# Shaping a minibinder for a thymidylate kinase-like protein

The target is a thymidylate kinase-like domain-containing protein from Bacillaceae.

Target sequence: MEMIILEGNECCFKSTVASKLNEKLDYPIIKGSSFELAQCNNEELYKHFIEFAKNKNVIMDRFIYSNQVYATLYKDYAILTDTQRKSIEEMVFDKAKVYYLYAPDEVIKKRIKSRGDEYVELDMVSKISEMYEQVMFQSGLKLRMLDTNEMTSDEIVEVILADI

Starting binder sequence: MSILEQLRAALEAAVSNPEARSGVAVPYANSPNMLVDDFLIALERTLEHQKSKMTDEEVERVKELIAEYGARLRAQ

In silico complex, binder last:
Amino acid sequence: MEMIILEGNECCFKSTVASKLNEKLDYPIIKGSSFELAQCNNEELYKHFIEFAKNKNVIMDRFIYSNQVYATLYKDYAILTDTQRKSIEEMVFDKAKVYYLYAPDEVIKKRIKSRGDEYVELDMVSKISEMYEQVMFQSGLKLRMLDTNEMTSDEIVEVILADI
Amino acid sequence: MSILEQLRAALEAAVSNPEARSGVAVPYANSPNMLVDDFLIALERTLEHQKSKMTDEEVERVKELIAEYGARLRAQ
């Protein structure tokens, strides 16, 4: 019984890793956090995460940590309280494994630029990574750090499959 | 508490409790369920993000502490 939680900044291979895990495990991919989800009040947001917490044998593309990161940095979105996050962690503790996919900030910026996008707010890359690491390093769940600058997406998938 | 003192406290707590790397109220590195190598990487990433707010002496001291305590943690 597994809940594979993928977290990380843009261009850190989350979608590719999720797709490859889905192919190998036949686990559904669930978008566990988004700006659209957080367009509600705190109590509605908490109920959404309680429902996500009931899933098993799933790939969770973002979860409570993305909510904390993005709702802290961007205004007008609901955010869980610390108590609510801890409650969700307790609900999933026995099944959840968190994989933080990261790269050096300069590598992420280069990846964004190489897609042909002019990302005029490149300083948000560093702010998002810094916030992720403040958030992720206080997680109460089992956490692995996966460096996407040192590992291919296939190697990352192999590590995750061996770890579950 | 300075960033140096917070990181030192996290390292000292991790060494004192080899079965858990938690229970220390350190904002940047307080996950109870990290492998030793992941914990050390987390501290290095924290240093990288915070070093602009630190003196060169503080940065070098943290690097020394990570290396020293890392060797002790891996030996457990």

All structures and binding effects here are computed, not measured.

## Helix 3 and the loop before it

Problem: Would you expect I41V, in the binder's helix 3, to loosen its predicted hold on the target?

Solution: No, the predicted hold is about the same. Isoleucine only grazes the target's Y102 and M145, while valine, one carbon smaller, rests against M145. Either branched hydrophobic side chain seems to fit. The starting sequence remains the working design.

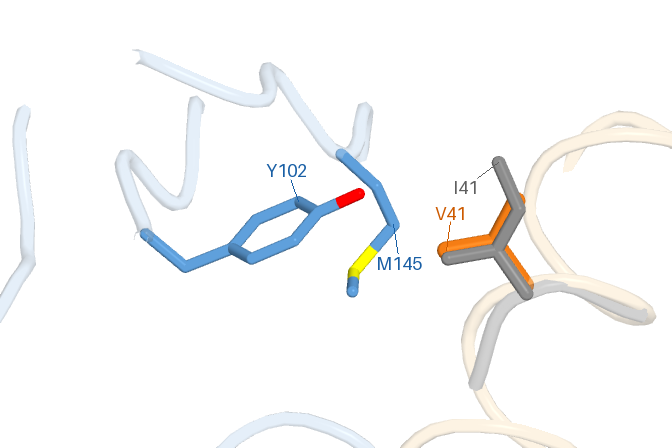
I41V beside target Y102 and M145, with the old side chain gray, the new one orange and target residues blue. The close-ups each come from a single predicted structure, whose polar contacts are dashed; the description keeps to bonds found in a majority of the models.

Problem: True or false: R45K, in helix 3, strengthens predicted binding.

Solution: False; predicted binding gets weaker. The binder's R45 lies against target Y102 and E133 and forms a salt bridge with E133. Lysine keeps the positive charge, yet the variant cannot be placed reliably on the target. Arginine's longer reach and flat guanidinium tip may matter as well as its charge.

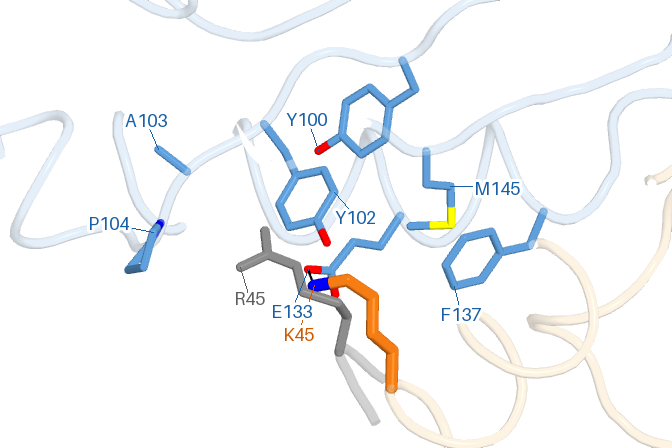
R45K among target residues including Y102, E133 and F137.

Problem: Is S31D/Q50N, changing the binder's loop and helix 3, predicted to improve on the working design?

Solution: No, it is a predicted step backward. The binder's S31 touches target F137 and hydrogen-bonds to the backbone of F137 and S139, while Q50 hydrogen-bonds to target E130. The variant's position is uncertain. Aspartate may sit poorly near backbone oxygens, and asparagine may fall short of E130, but the effects cannot be separated.

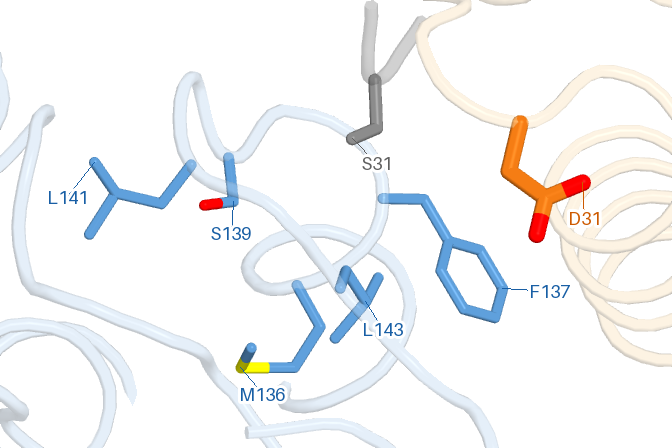
S31D near target F137 and S139, with the variant laid onto the earlier design's pose.

Problem: Describe the change in predicted affinity resulting from R45H.

Solution: Predicted affinity falls, and no dependable binding arrangement emerges. Histidine is shorter than arginine and mostly neutral, so it probably cannot replace the salt bridge to target E133.

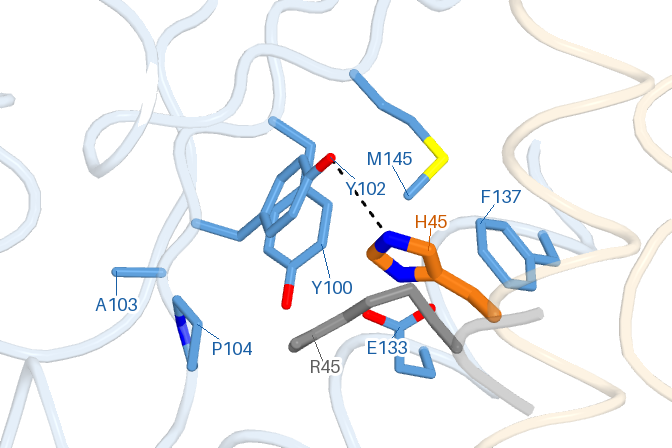
R45H with target Y102, A103 and E133 nearby.

Problem: Would you expect D38I, in helix 3, to loosen the binder's hold?

Solution: Yes, the modelled hold loosens. The binder's D38 sits against a target strand, forming a salt bridge with R144 and a hydrogen bond to the backbone of M145. An isoleucine side chain can make neither, a likely reason for the loss, although the variant's own contacts are unresolved.

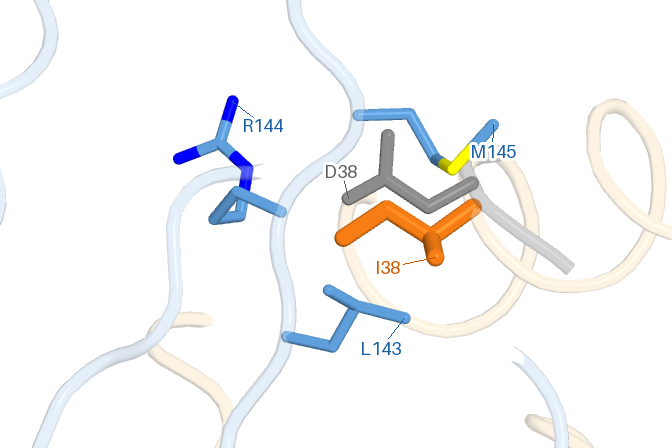
D38I beside target L143, R144 and M145, with the variant laid onto the earlier design's pose.

Problem: True or false: P32M/H49Y, in the loop and helix 3, strengthens predicted binding.

Solution: False; predicted binding is essentially unchanged. The binder's P32 leans on target G140, whereas methionine finds no lasting partner. Like H49, tyrosine hydrogen-bonds to target D105 and touches S129 and E130, but it trades the hydrogen bond with E133 for packing against D105 and E133.

Elsewhere, binder N30, F39 and A42 gain contact with target Q138, F137 and M145, respectively, while binder L35 leaves target R144. Gains and losses may cancel, and neither mutation is kept.

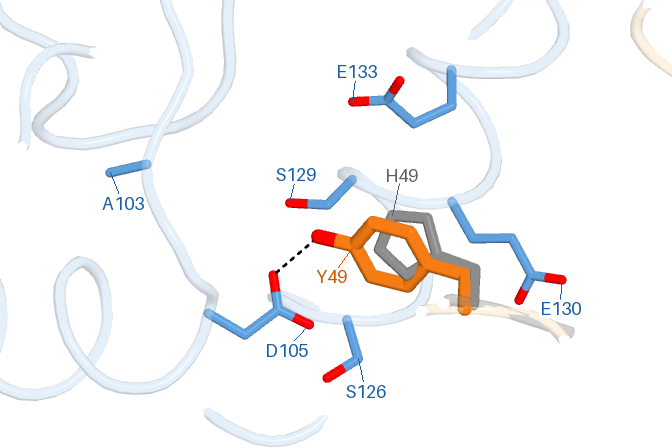
H49Y among target D105, S129, E130 and E133.

Problem: Is the R45M variant predicted to improve on the working design?

Solution: No, it is predicted to do worse, and its placement is unclear. Methionine could mimic arginine's hydrocarbon stem against target Y102, but it offers no charge to E133. Packing alone appears insufficient here.

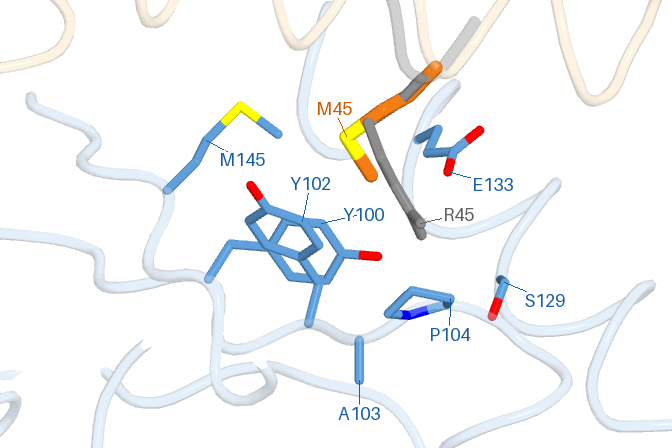
R45M near target Y102, S129 and E133.

Problem: How does predicted affinity respond to P32E/I41A?

Solution: Predicted affinity falls. Glutamate puts a charge where proline meets target G140, and alanine removes most of the side chain near target Y102 and M145. Either could hurt, and without a trustworthy model of the complex the cause stays open.

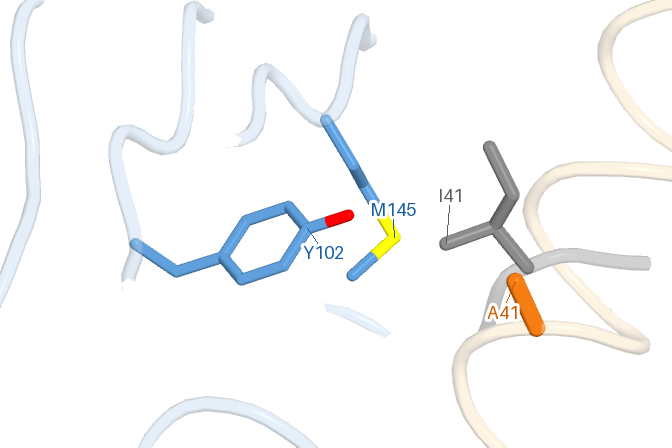
I41A next to target Y102 and M145.

Problem: Would you expect I41L/R45Q to loosen the binder's hold?

Solution: Yes, the predicted hold loosens, with no clear docking position. Leucine reshapes a side chain that only skims target Y102 and M145, while glutamine removes the charge that pairs with target E133. The other R45 variants cast suspicion on R45Q, though I41L may contribute.

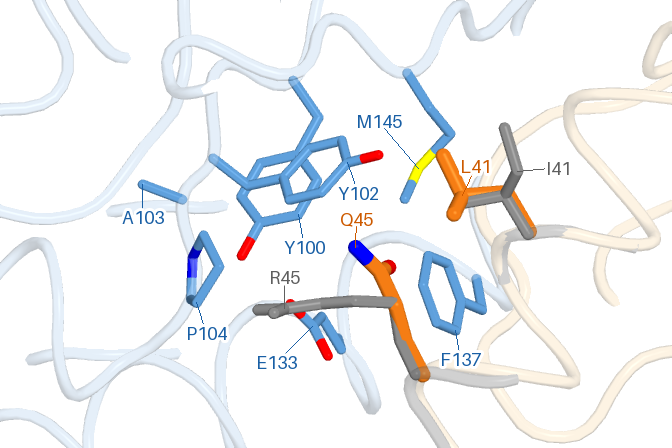
I41L/R45Q near target Y102, E133 and M145, with the variant laid onto the earlier design's pose.

Problem: True or false: R45Y strengthens predicted binding.

Solution: False; predicted binding weakens, and the variant's contacts are uncertain. An aromatic ring could in principle stack on target Y102, but it cannot form a salt bridge with E133. Bulk seems no substitute for a long, charged side chain.

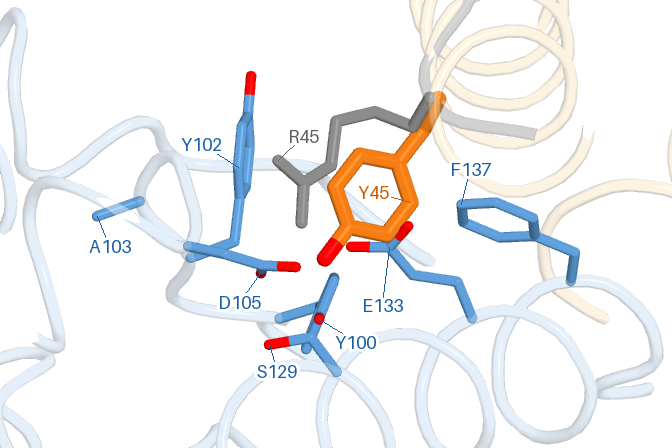
R45Y near target Y102, D105 and E133, with the variant laid onto the earlier design's pose.

## The loop and the middle of helix 3

Problem: Is the loop mutation P32A predicted to improve on the working design?

Solution: Yes, it is a predicted improvement. Proline's contact with target G140 gives way to a faint touch between alanine and target K142, and binder N33 gains a hydrogen bond to the backbone of target S139. Since alanine itself contacts so little, the benefit may come from freeing the loop of proline's rigid ring. P32A joins the working design.

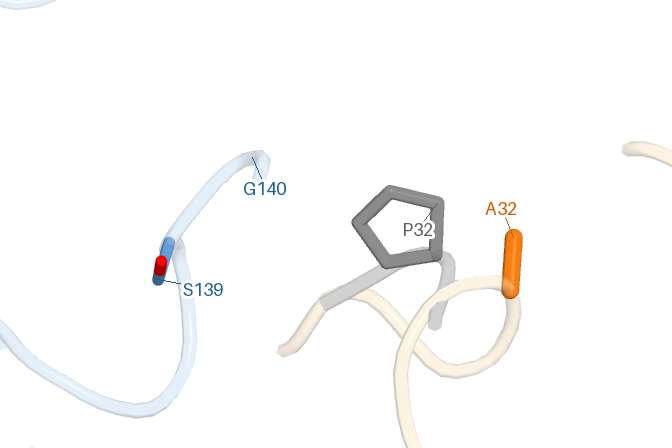
P32A beside target S139 and G140.

Problem: Describe the change in predicted affinity resulting from A42G, in helix 3.

Solution: Predicted affinity holds steady. Alanine's methyl group rests on target F137, while glycine only brushes F137 and M145. Binder F39 and L43 now meet F137, perhaps compensating, but hydrogen bonds from binder P27 to target Q138 and from binder N33 to target S139 disappear. The working design keeps A42.

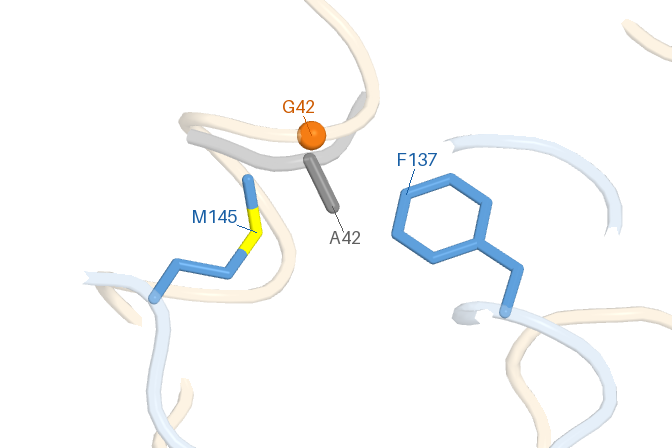
A42G beside target F137 and M145.

Problem: Would you expect A32L/R45H to loosen the binder's hold?

Solution: Yes, the predicted hold loosens greatly, and the binder has no well-defined placement. Leucine adds bulk where alanine just reaches target K142, and histidine again replaces the arginine that pairs with target E133. R45H is harmful alone in the starting design, but leucine's share here is unknown.

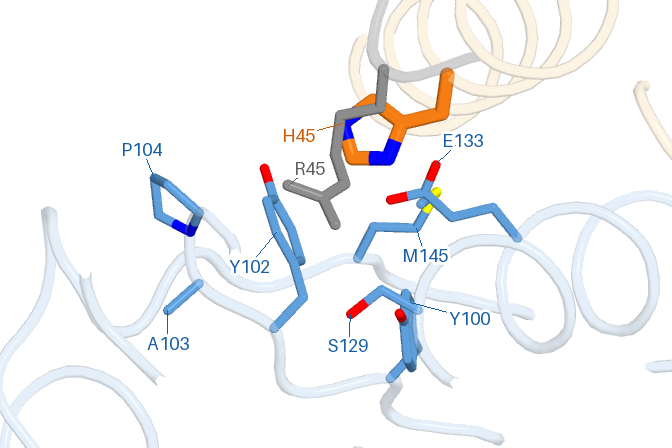
R45H among target Y102, S129 and E133.

## Helices 2 and 3

Problem: True or false: Y28F/I41V, in helices 2 and 3, strengthens predicted binding.

Solution: True, predicted binding improves. The binder's Y28 lightly touches target E133, Q134, F137 and Q138; phenylalanine, lacking the hydroxyl, grazes only F137 and Q138. Valine settles against target Y102, which isoleucine only skims. Binder N30 gains contact with target Q138 and a hydrogen bond to the S139 backbone, and binder R45 reaches target F137. Hydrogen bonds from binder D38 to target M145 and from binder H49 to target D105 are lost.

I41V alone is neutral in the starting design, which hints at Y28F or the combination, but Y28F is never tested alone. Both mutations enter the working design.

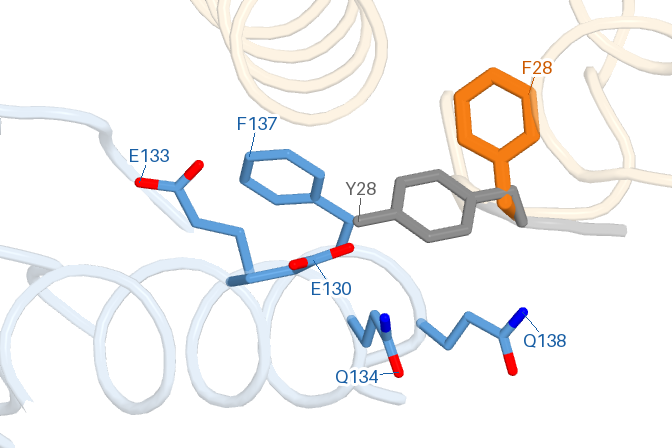
Y28F near target E133, Q134, F137 and Q138.

Problem: Is the D38Q variant predicted to improve on the working design?

Solution: No, it is a large predicted step backward, with no reliable bound arrangement. Glutamine can hydrogen-bond, but it is longer than aspartate and uncharged. Polarity alone apparently cannot replace the salt bridge with target R144.

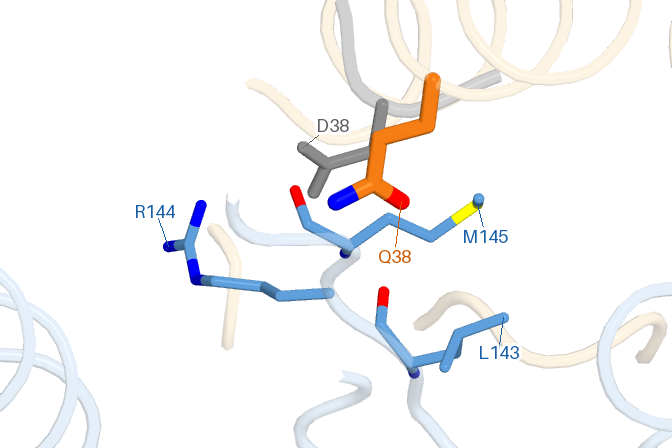
D38Q beside target L143, R144 and M145.

Problem: What happens to predicted affinity with G23R, in helix 2?

Solution: Predicted affinity rises sharply. Glycine makes no consistent contact with the target, whereas arginine reaches a target helix, forming a salt bridge with E130 and lying against Q134.

Nearby, binder V26 and A29 gain packing against target Q138, and binder P27 against F137. In exchange, P27's hydrogen bond and N30's contact with Q138 go, as does binder N33's hydrogen bond to target S139. The new charge pair plausibly anchors helix 2 and widens the interface. G23R joins the working design.

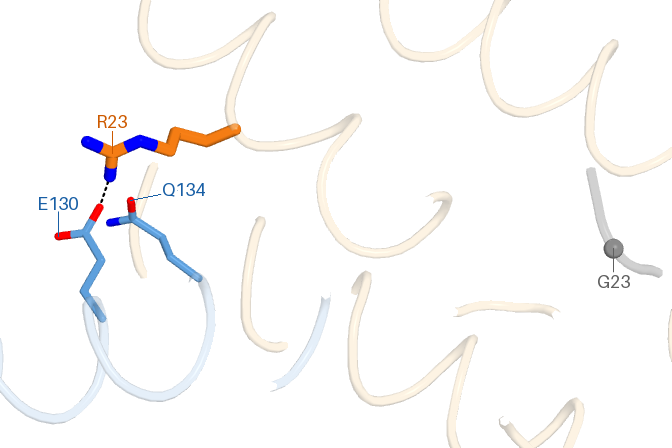
G23R with target E130 and Q134, with the old binder laid onto the new pose.

Problem: Would you expect D38L to loosen the binder's hold?

Solution: Yes, the computed hold is far looser, and the new contacts cannot be read with confidence. Leucine branches much as aspartate does but has no charge for target R144, suggesting that a similar shape is not enough.

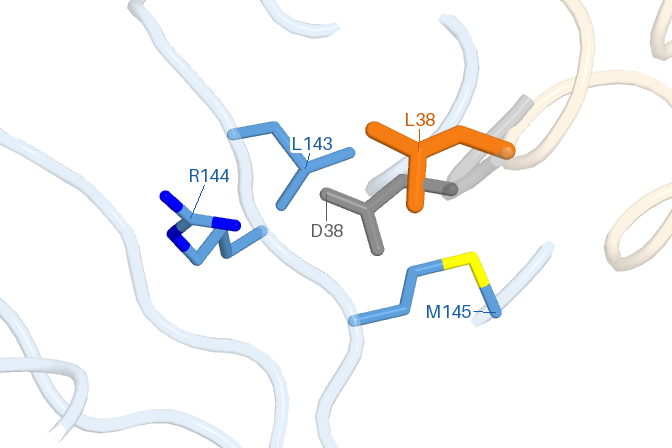
D38L next to target L143, R144 and M145.

Problem: True or false: V26Y/D38W, in helices 2 and 3, strengthens predicted binding.

Solution: False; predicted binding gets much weaker. Tyrosine keeps valine's contact with target Q134 but not Q138. Tryptophan still lies against target R144 and M145, and even hydrogen-bonds to the M145 backbone, yet the salt bridge is gone. Binder N30, M34 and L35 also lose packing against target S139, M145 and R144, respectively. The missing charge fits the other D38 results, though V26Y may share the blame. Neither mutation is kept.

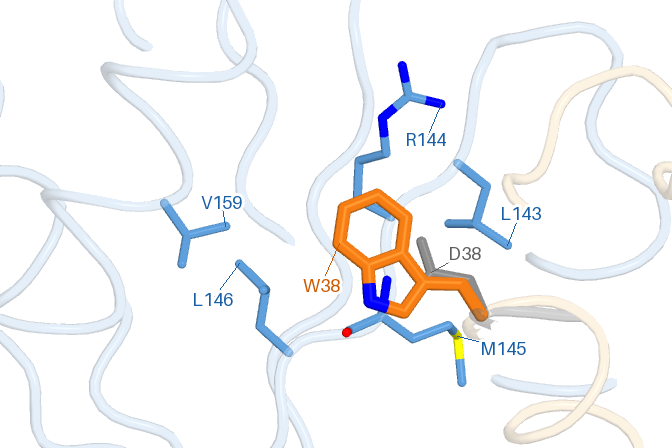
D38W among target residues including R144, M145 and L146.

## The whole interface

The best design carries G23R/Y28F/P32A/I41V. It is predicted to bind far better than the start, and its interface is modelled with confidence.

Final binder sequence: MSILEQLRAALEAAVSNPEARSRVAVPFANSANMLVDDFLVALERTLEHQKSKMTDEEVERVKELIAEYGARLRAQ

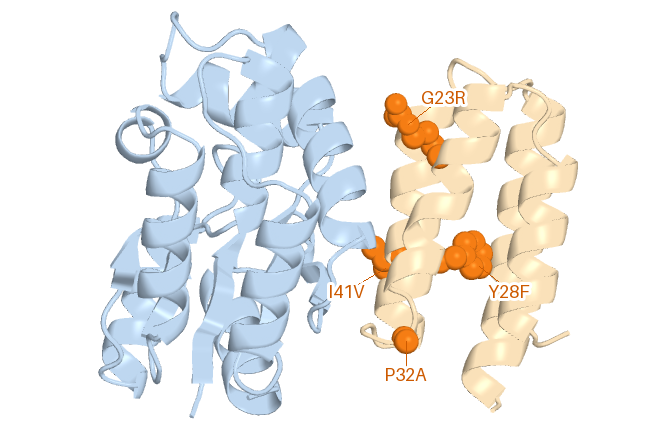
The final complex, with the target pale blue, the binder pale orange and side chains that differ from the start as orange spheres.

The predictions favor a binder that matches this target's charges: aspartate at 38 for target R144, arginine at 45 for target E133 and Y102, and arginine at 23 for target E130. Further along helix 3, the binder's polar H49 and Q50 hydrogen-bond to the target's acidic D105, E133 and E130.

Between the charge pairs, the models favor modest hydrophobic side chains. Valine or isoleucine at binder position 41 suits target Y102 and M145, and a small residue at 42 suits F137. Binder V26 rests on target Q134 and Q138, with F28 at the fringe. Alanine is preferred to proline at 32, in a stretch where binder N30 and N33 bond to the target's backbone and M34 and L35 cover its strand.

Above all, the predictions argue against replacing binder D38 with a neutral residue, or R45 even with lysine. S31D/Q50N and P32E/I41A are also best avoided as pairs, although the effect of each of those mutations alone remains unknown.